# Mutations in an antibody Fv against a GYD domain-containing protein

The target is a GYD domain-containing protein from a Chloroflexota bacterium: MATYILRISTTSRGRRMILDDPNVILNTEDEMNITDARIIGLYAVLGDIDFVAILDADDNAAAARFALELGVRAGLRTTTLPAIPIGRLEDRSSHEPQGQSAYTVIGSGAGGGAGAS

The starting Fv, with heavy and light chains each numbered sequentially, is: VH: EVQLQESGPSLVKPSQTLSLTCSVTGDSDDVGILSWIRKFPGNKLEYMGYILDIEWTNYHPSLKSRISITRDTSKNQYYLQLNSVTTEDTATYYCASNQLSVWGAGTTVTVSS VL: DIVLTQSPATLSVTPGDSVSLSCRASQSVSRVLHWYQQKSHESPRLLIKYADLLYSGIPSRFSGSGSGTDFTLSINSVETEDFGMYFCQQSKNGLVTFGGGTKLEIK

All structures and outcomes here are computed predictions, and none has been tested experimentally.

1. Heavy I54A/N58Y with light K49R/G94Y is predicted to be harmless but no improvement, so the starting design remains the incumbent. In CDR-H2, alanine loses the contact of heavy Ile54 with target Val72, and heavy Tyr58 finds no lasting partner. Light Arg49, in the framework, forms a salt bridge with target Glu31, while light Tyr94 in CDR-L3 adds a hydrogen bond to target Asn33. Gains and losses may cancel.

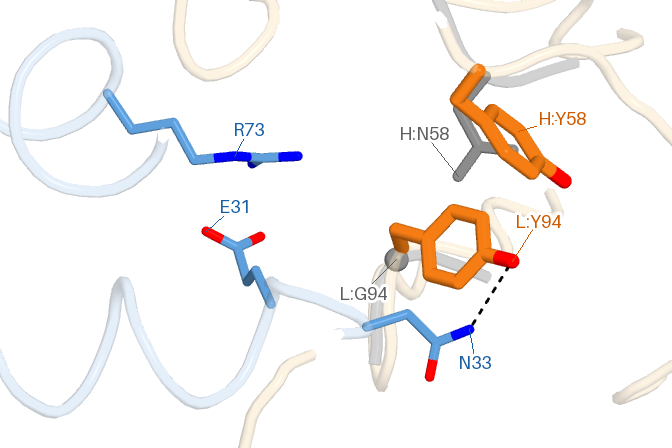
Light G94Y and heavy N58Y are shown with target Glu31, Asn33 and Arg73, with old side chains gray, new ones orange and target residues blue. Each close-up shows one of several predicted models, with close polar atoms joined by dashes; the text follows the consensus of the predictions, so the two can differ.

2. Heavy L52T/N58Q with light S30K/Y50R is inferior by the score. Light Tyr50 in CDR-L2 lies against target Glu31 and hydrogen-bonds to it, whereas arginine gives up both contacts and pairs with target Asp21. The smaller heavy Thr52 loses target Glu69, and light Lys30 replaces light Lys92 as the salt-bridge partner of target Asp30. Lost packing is a plausible cause, though no mutation is isolated.

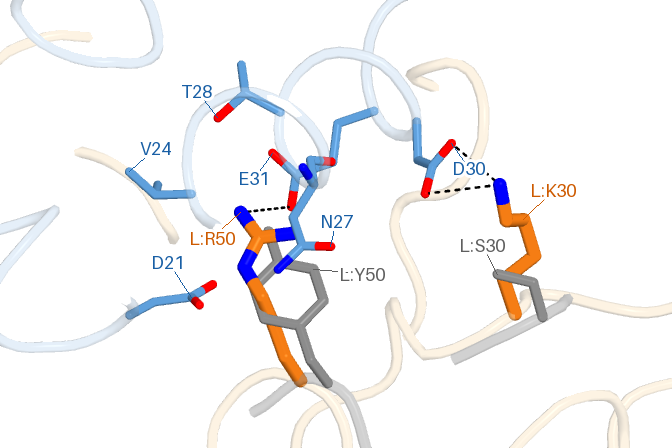
Light S30K/Y50R is shown with target Asp21, Asn27, Asp30 and Glu31.

3. Light K92N, in CDR-L3, is predicted to be harmful. The lysine forms a salt bridge with target Asp30, which the shorter, neutral asparagine only grazes. This is the visible loss, although one substitution cannot establish that the position needs a charge.

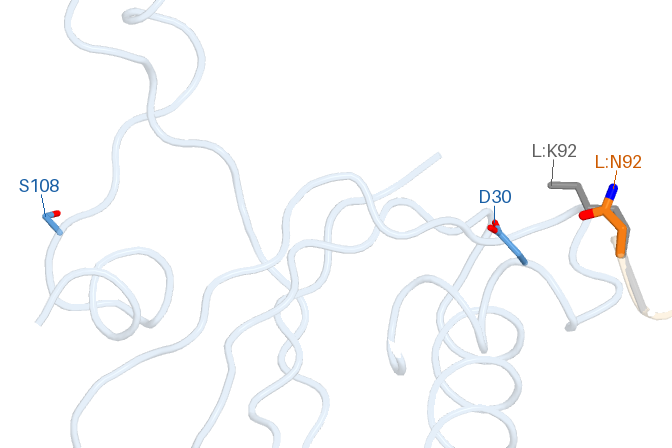
Light K92N is shown with target Asp30 and Ser108.

4. Light V32I, in CDR-L1, ties with the incumbent and is not kept. Isoleucine preserves the valine's packing against target Asp30 and Glu31 and also reaches target Asn27, while light His34 loses its hydrogen bond to target Glu31. The site appears to have room for a slightly larger aliphatic side chain.

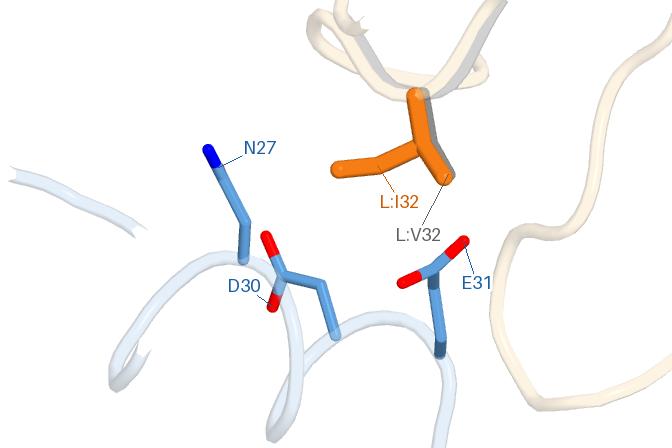
Light V32I is shown with target Asn27, Asp30 and Glu31.

5. By the score, heavy Y50F with light L53N/N93Q/G94D is inferior. Removing the hydroxyl of heavy Tyr50 in CDR-H2 removes its hydrogen bond to target Arg73. Light Asp94 pairs with that arginine but sits near the like charge of target Glu69. Light Asn53 trades packing against target Asp21 for a hydrogen bond to the backbone of target Asp20. Either the lost contacts or the repulsion could be responsible.

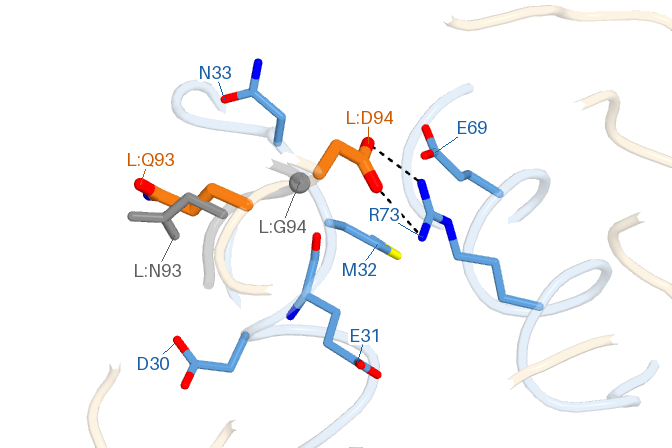
Light N93Q/G94D is shown with target Asp30, Glu31, Asn33, Glu69 and Arg73.

6. Light V32R is predicted to be very harmful. The arginine looks complementary, forming a salt bridge with target Asp30 and a hydrogen bond to target Asn27. However, target Glu31 loses its packing with light residues 32 and 50 and its hydrogen bond with light His34, and the light Lys92 salt bridge disappears. The long, charged side chain probably disrupts more than it contributes.

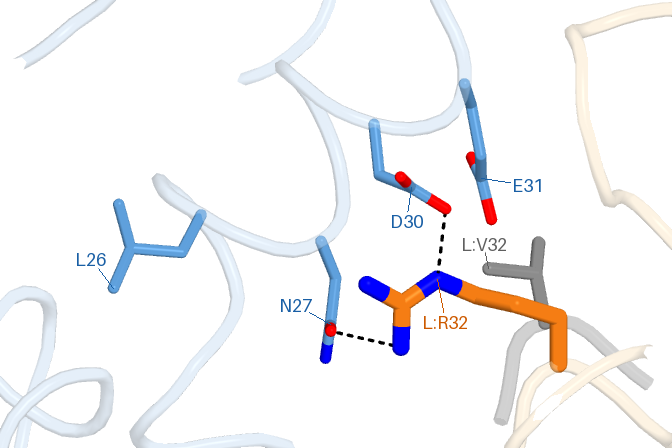
Light V32R is shown with target Asn27, Asp30 and Glu31.

7. Light N93K, in CDR-L3, is predicted to be harmless, and the incumbent stands. Both residues make a backbone-to-backbone hydrogen bond with target Asp30, which may explain why the side chain matters little. The neighboring light Lys92 loses its salt bridge at no evident cost.

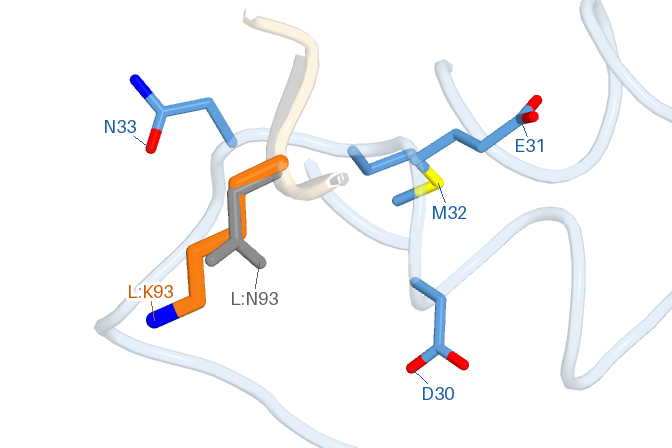
Light N93K is shown with target Asp30 through Asn33.

8. The variant heavy W56R with light V32K/Y50Q/G94N is inferior by the score. In CDR-H2, heavy Arg56 exchanges the tryptophan's packing against target Arg65 and Leu68 for a salt bridge with target Glu69. Light Lys32 pairs with target Asp30. Light Gln50 still hydrogen-bonds to target Glu31 but no longer packs against it, and light Asn94 loses the backbone bond to the same residue. The new charge pairs apparently fail to offset these losses.

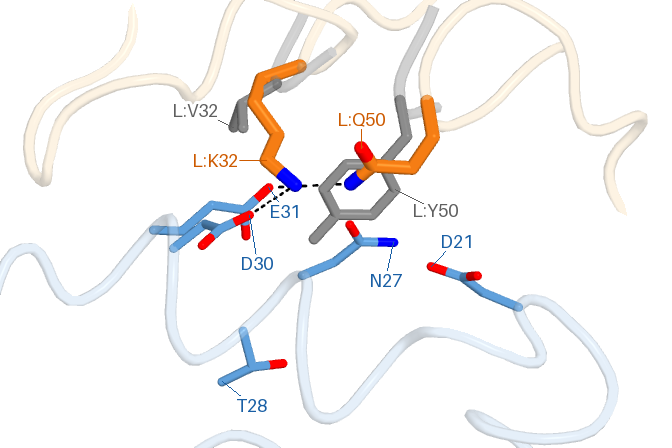
Light V32K/Y50Q is shown with target Asp21, Asn27, Asp30 and Glu31.

9. Light K92L is predicted to be helpful, and this variant becomes the incumbent. Leucine gives up the salt bridge with target Asp30 and makes only glancing contact there. Asparagine does the same in variant 3 with the opposite outcome, so the contacts do not explain the gain. The salt bridge itself appears dispensable.

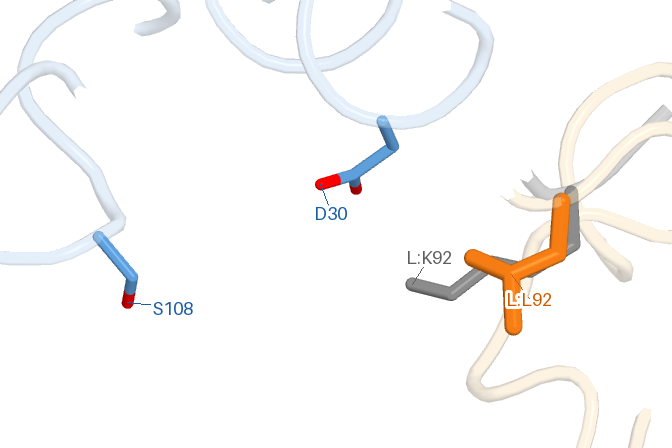
Light K92L is shown with target Asp30 and Ser108.

10. Heavy D30E/I33L/W56R with light L53M is level with the new incumbent and is set aside. In CDR-H1, heavy Glu30 replaces a backbone hydrogen bond to target Arg13 with packing and a salt bridge, and heavy Leu33 settles against target Arg73. Heavy Arg56 keeps contact with target Arg65 but loses target Leu68, while light Met53 rests on target Asp21 as leucine does. The CDR-H1 gains may mask a cost of removing the tryptophan.

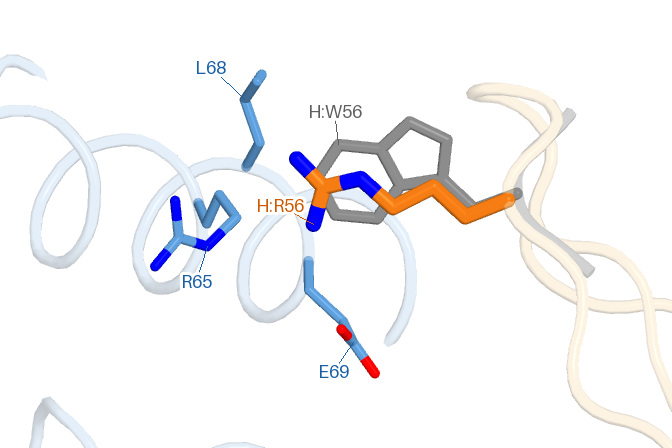
Heavy W56R is shown with target Arg65, Leu68 and Glu69.

11. Light N93K, now beside light Leu92, is again predicted to be harmless and is not carried forward. The backbone hydrogen bond with target Asp30 persists. Lysine forms no salt bridge despite the nearby acids, consistent with a position that works through its main chain.

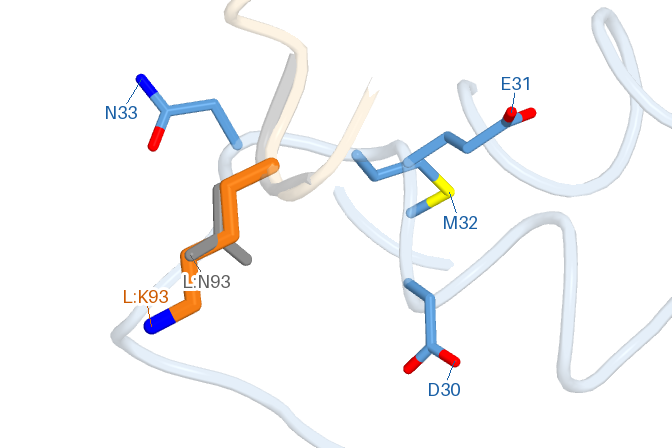
Light N93K is shown with target Asp30, Glu31, Met32 and Asn33.

12. On its own, light Y50Q is predicted to be harmful. Glutamine stays against target Asn27 but loses both the packing and the hydrogen bond with target Glu31. New links from heavy Gln99 to target Thr28 and from light Lys49 to target Asp21 do not make up the difference. Packing against target Glu31 also vanishes at this position in variants 2 and 8, suggesting that the broad aromatic ring matters.

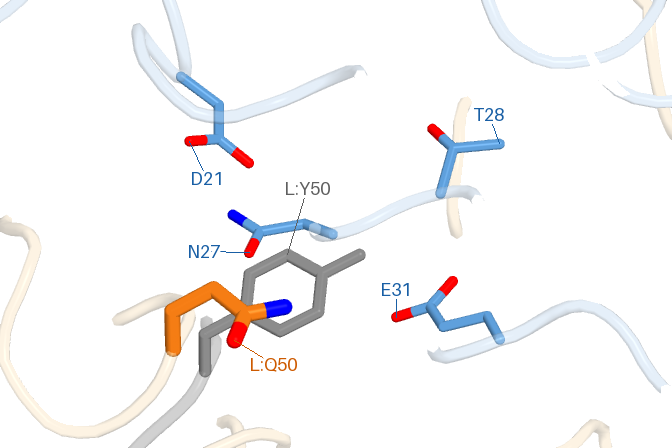
Light Y50Q is shown with target Asp21, Asn27, Thr28 and Glu31.

13. Heavy D30E/D53S/S101D with light V32L is superior by the score and becomes the incumbent. Heavy Glu30, one methylene longer than aspartate, keeps the backbone hydrogen bond to target Arg13, packs against that residue and forms a salt bridge with target Arg16. Light Leu32 retains target Asp30 and shifts from target Glu31 to Asn27, while light His34 loses its hydrogen bond. Heavy residue 53 still only brushes target Val72, and heavy residue 101 in CDR-H3 has no stable contact before or after. Heavy Glu30 and light Leu32 are plausible contributors, but neither is tested alone.

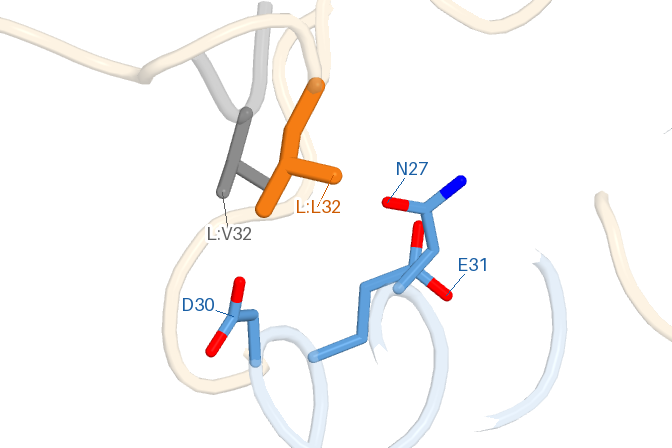
Light V32L is shown with target Asn27, Asp30 and Glu31.

14. Light L53I, in CDR-L2, is predicted to be harmless, with no gain to displace the incumbent. Isoleucine lies against target Asp21 just as leucine does, so this contact seems indifferent to where the side chain branches.

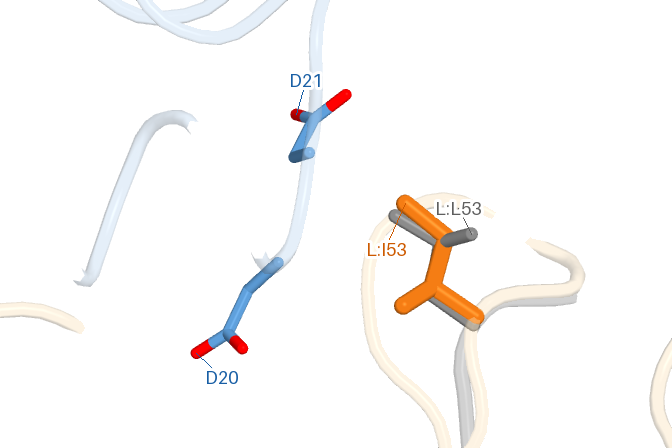
Light L53I is shown with target Asp20 and Asp21.

15. Heavy G32Q/L52Q/S53T with light Y50R is far inferior by the score. Heavy Leu52 in CDR-H2 spans target Glu69, Val72 and Arg73, whereas glutamine keeps only the glutamate, adding a hydrogen bond to it. Light Arg50 again leaves target Glu31 and pairs with target Asp21. Heavy Gln32 gains contact with target Arg13, but heavy Glu30 loses its backbone bond there. Weakening the packing of both chains at once may account for the large drop.

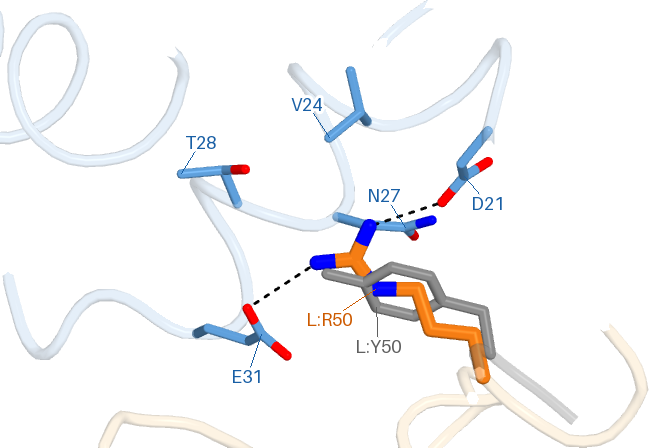
Light Y50R is shown with target Asp21, Asn27 and Glu31.

16. Heavy G32S/S53G with light L32R/L53V is predicted to be strongly harmful. Light Arg32 keeps the leucine's packing partners and adds polar bonds to target Leu26, Asn27 and Asp30. The shorter light Val53 no longer reaches target Asp21, heavy Ser32 meets target Val72, and heavy Glu30 loses its backbone bond to target Arg13. Variant 6 makes light Arg32 the main suspect, although its own contacts here do not explain the penalty.

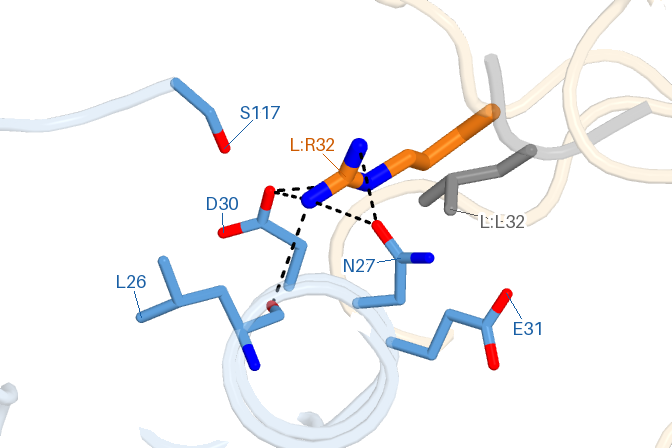
Light L32R is shown with target Leu26, Asn27, Asp30 and Glu31.

The best design is variant 13, which carries heavy D30E/D53S/S101D and light V32L/K92L. It is superior to the start by the score, and its interface is predicted with confidence.

Its sequence is: VH: EVQLQESGPSLVKPSQTLSLTCSVTGDSDEVGILSWIRKFPGNKLEYMGYILSIEWTNYHPSLKSRISITRDTSKNQYYLQLNSVTTEDTATYYCASNQLDVWGAGTTVTVSS VL: DIVLTQSPATLSVTPGDSVSLSCRASQSVSRLLHWYQQKSHESPRLLIKYADLLYSGIPSRFSGSGSGTDFTLSINSVETEDFGMYFCQQSLNGLVTFGGGTKLEIK

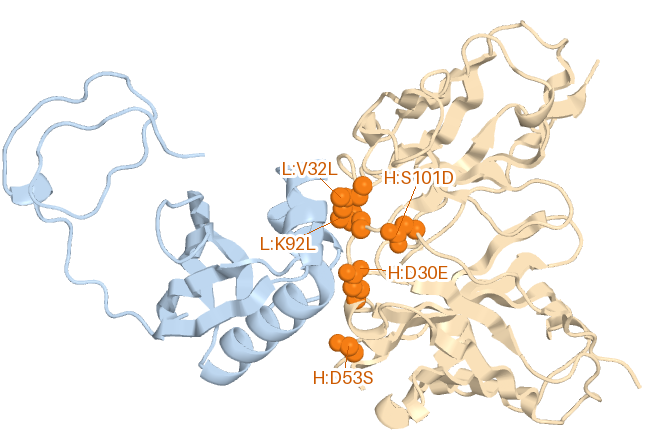
The final complex is shown with the target pale blue, the binder pale orange and the side chains that differ from the start as orange spheres.

The predictions favor a light chain that meets the acidic target residues Asp21, Asp30 and Glu31 with uncharged packing and hydrogen bonds. The clearest preferences are tyrosine at light 50, covering target Glu31, and valine, isoleucine or leucine at light 32. Leucine is favored over lysine and asparagine at light 92, for reasons the contacts leave open, and leucine or isoleucine suits light 53. Light Ser91 hydrogen-bonds to target Glu31, while light residues 93 and 94 engage the target backbone through their own.

On the heavy chain, the favored design places Glu30 against target Arg13 and Arg16 and offers the Tyr50 hydroxyl to target Arg73. The hydrophobic heavy Leu52, Ile54 and Trp56 cover the target helix from Arg65 to Arg73. These preferences are less certain because every heavy mutation comes in a combination. Both variants with a polar residue at heavy 52 fall behind, whereas heavy Ile54 and Trp56 are each replaced in a variant that holds level.

The predictions argue most against arginine at light 32 and against replacing light Tyr50 with glutamine or arginine. On this target, a new salt bridge that comes at the expense of existing packing is not expected to improve binding.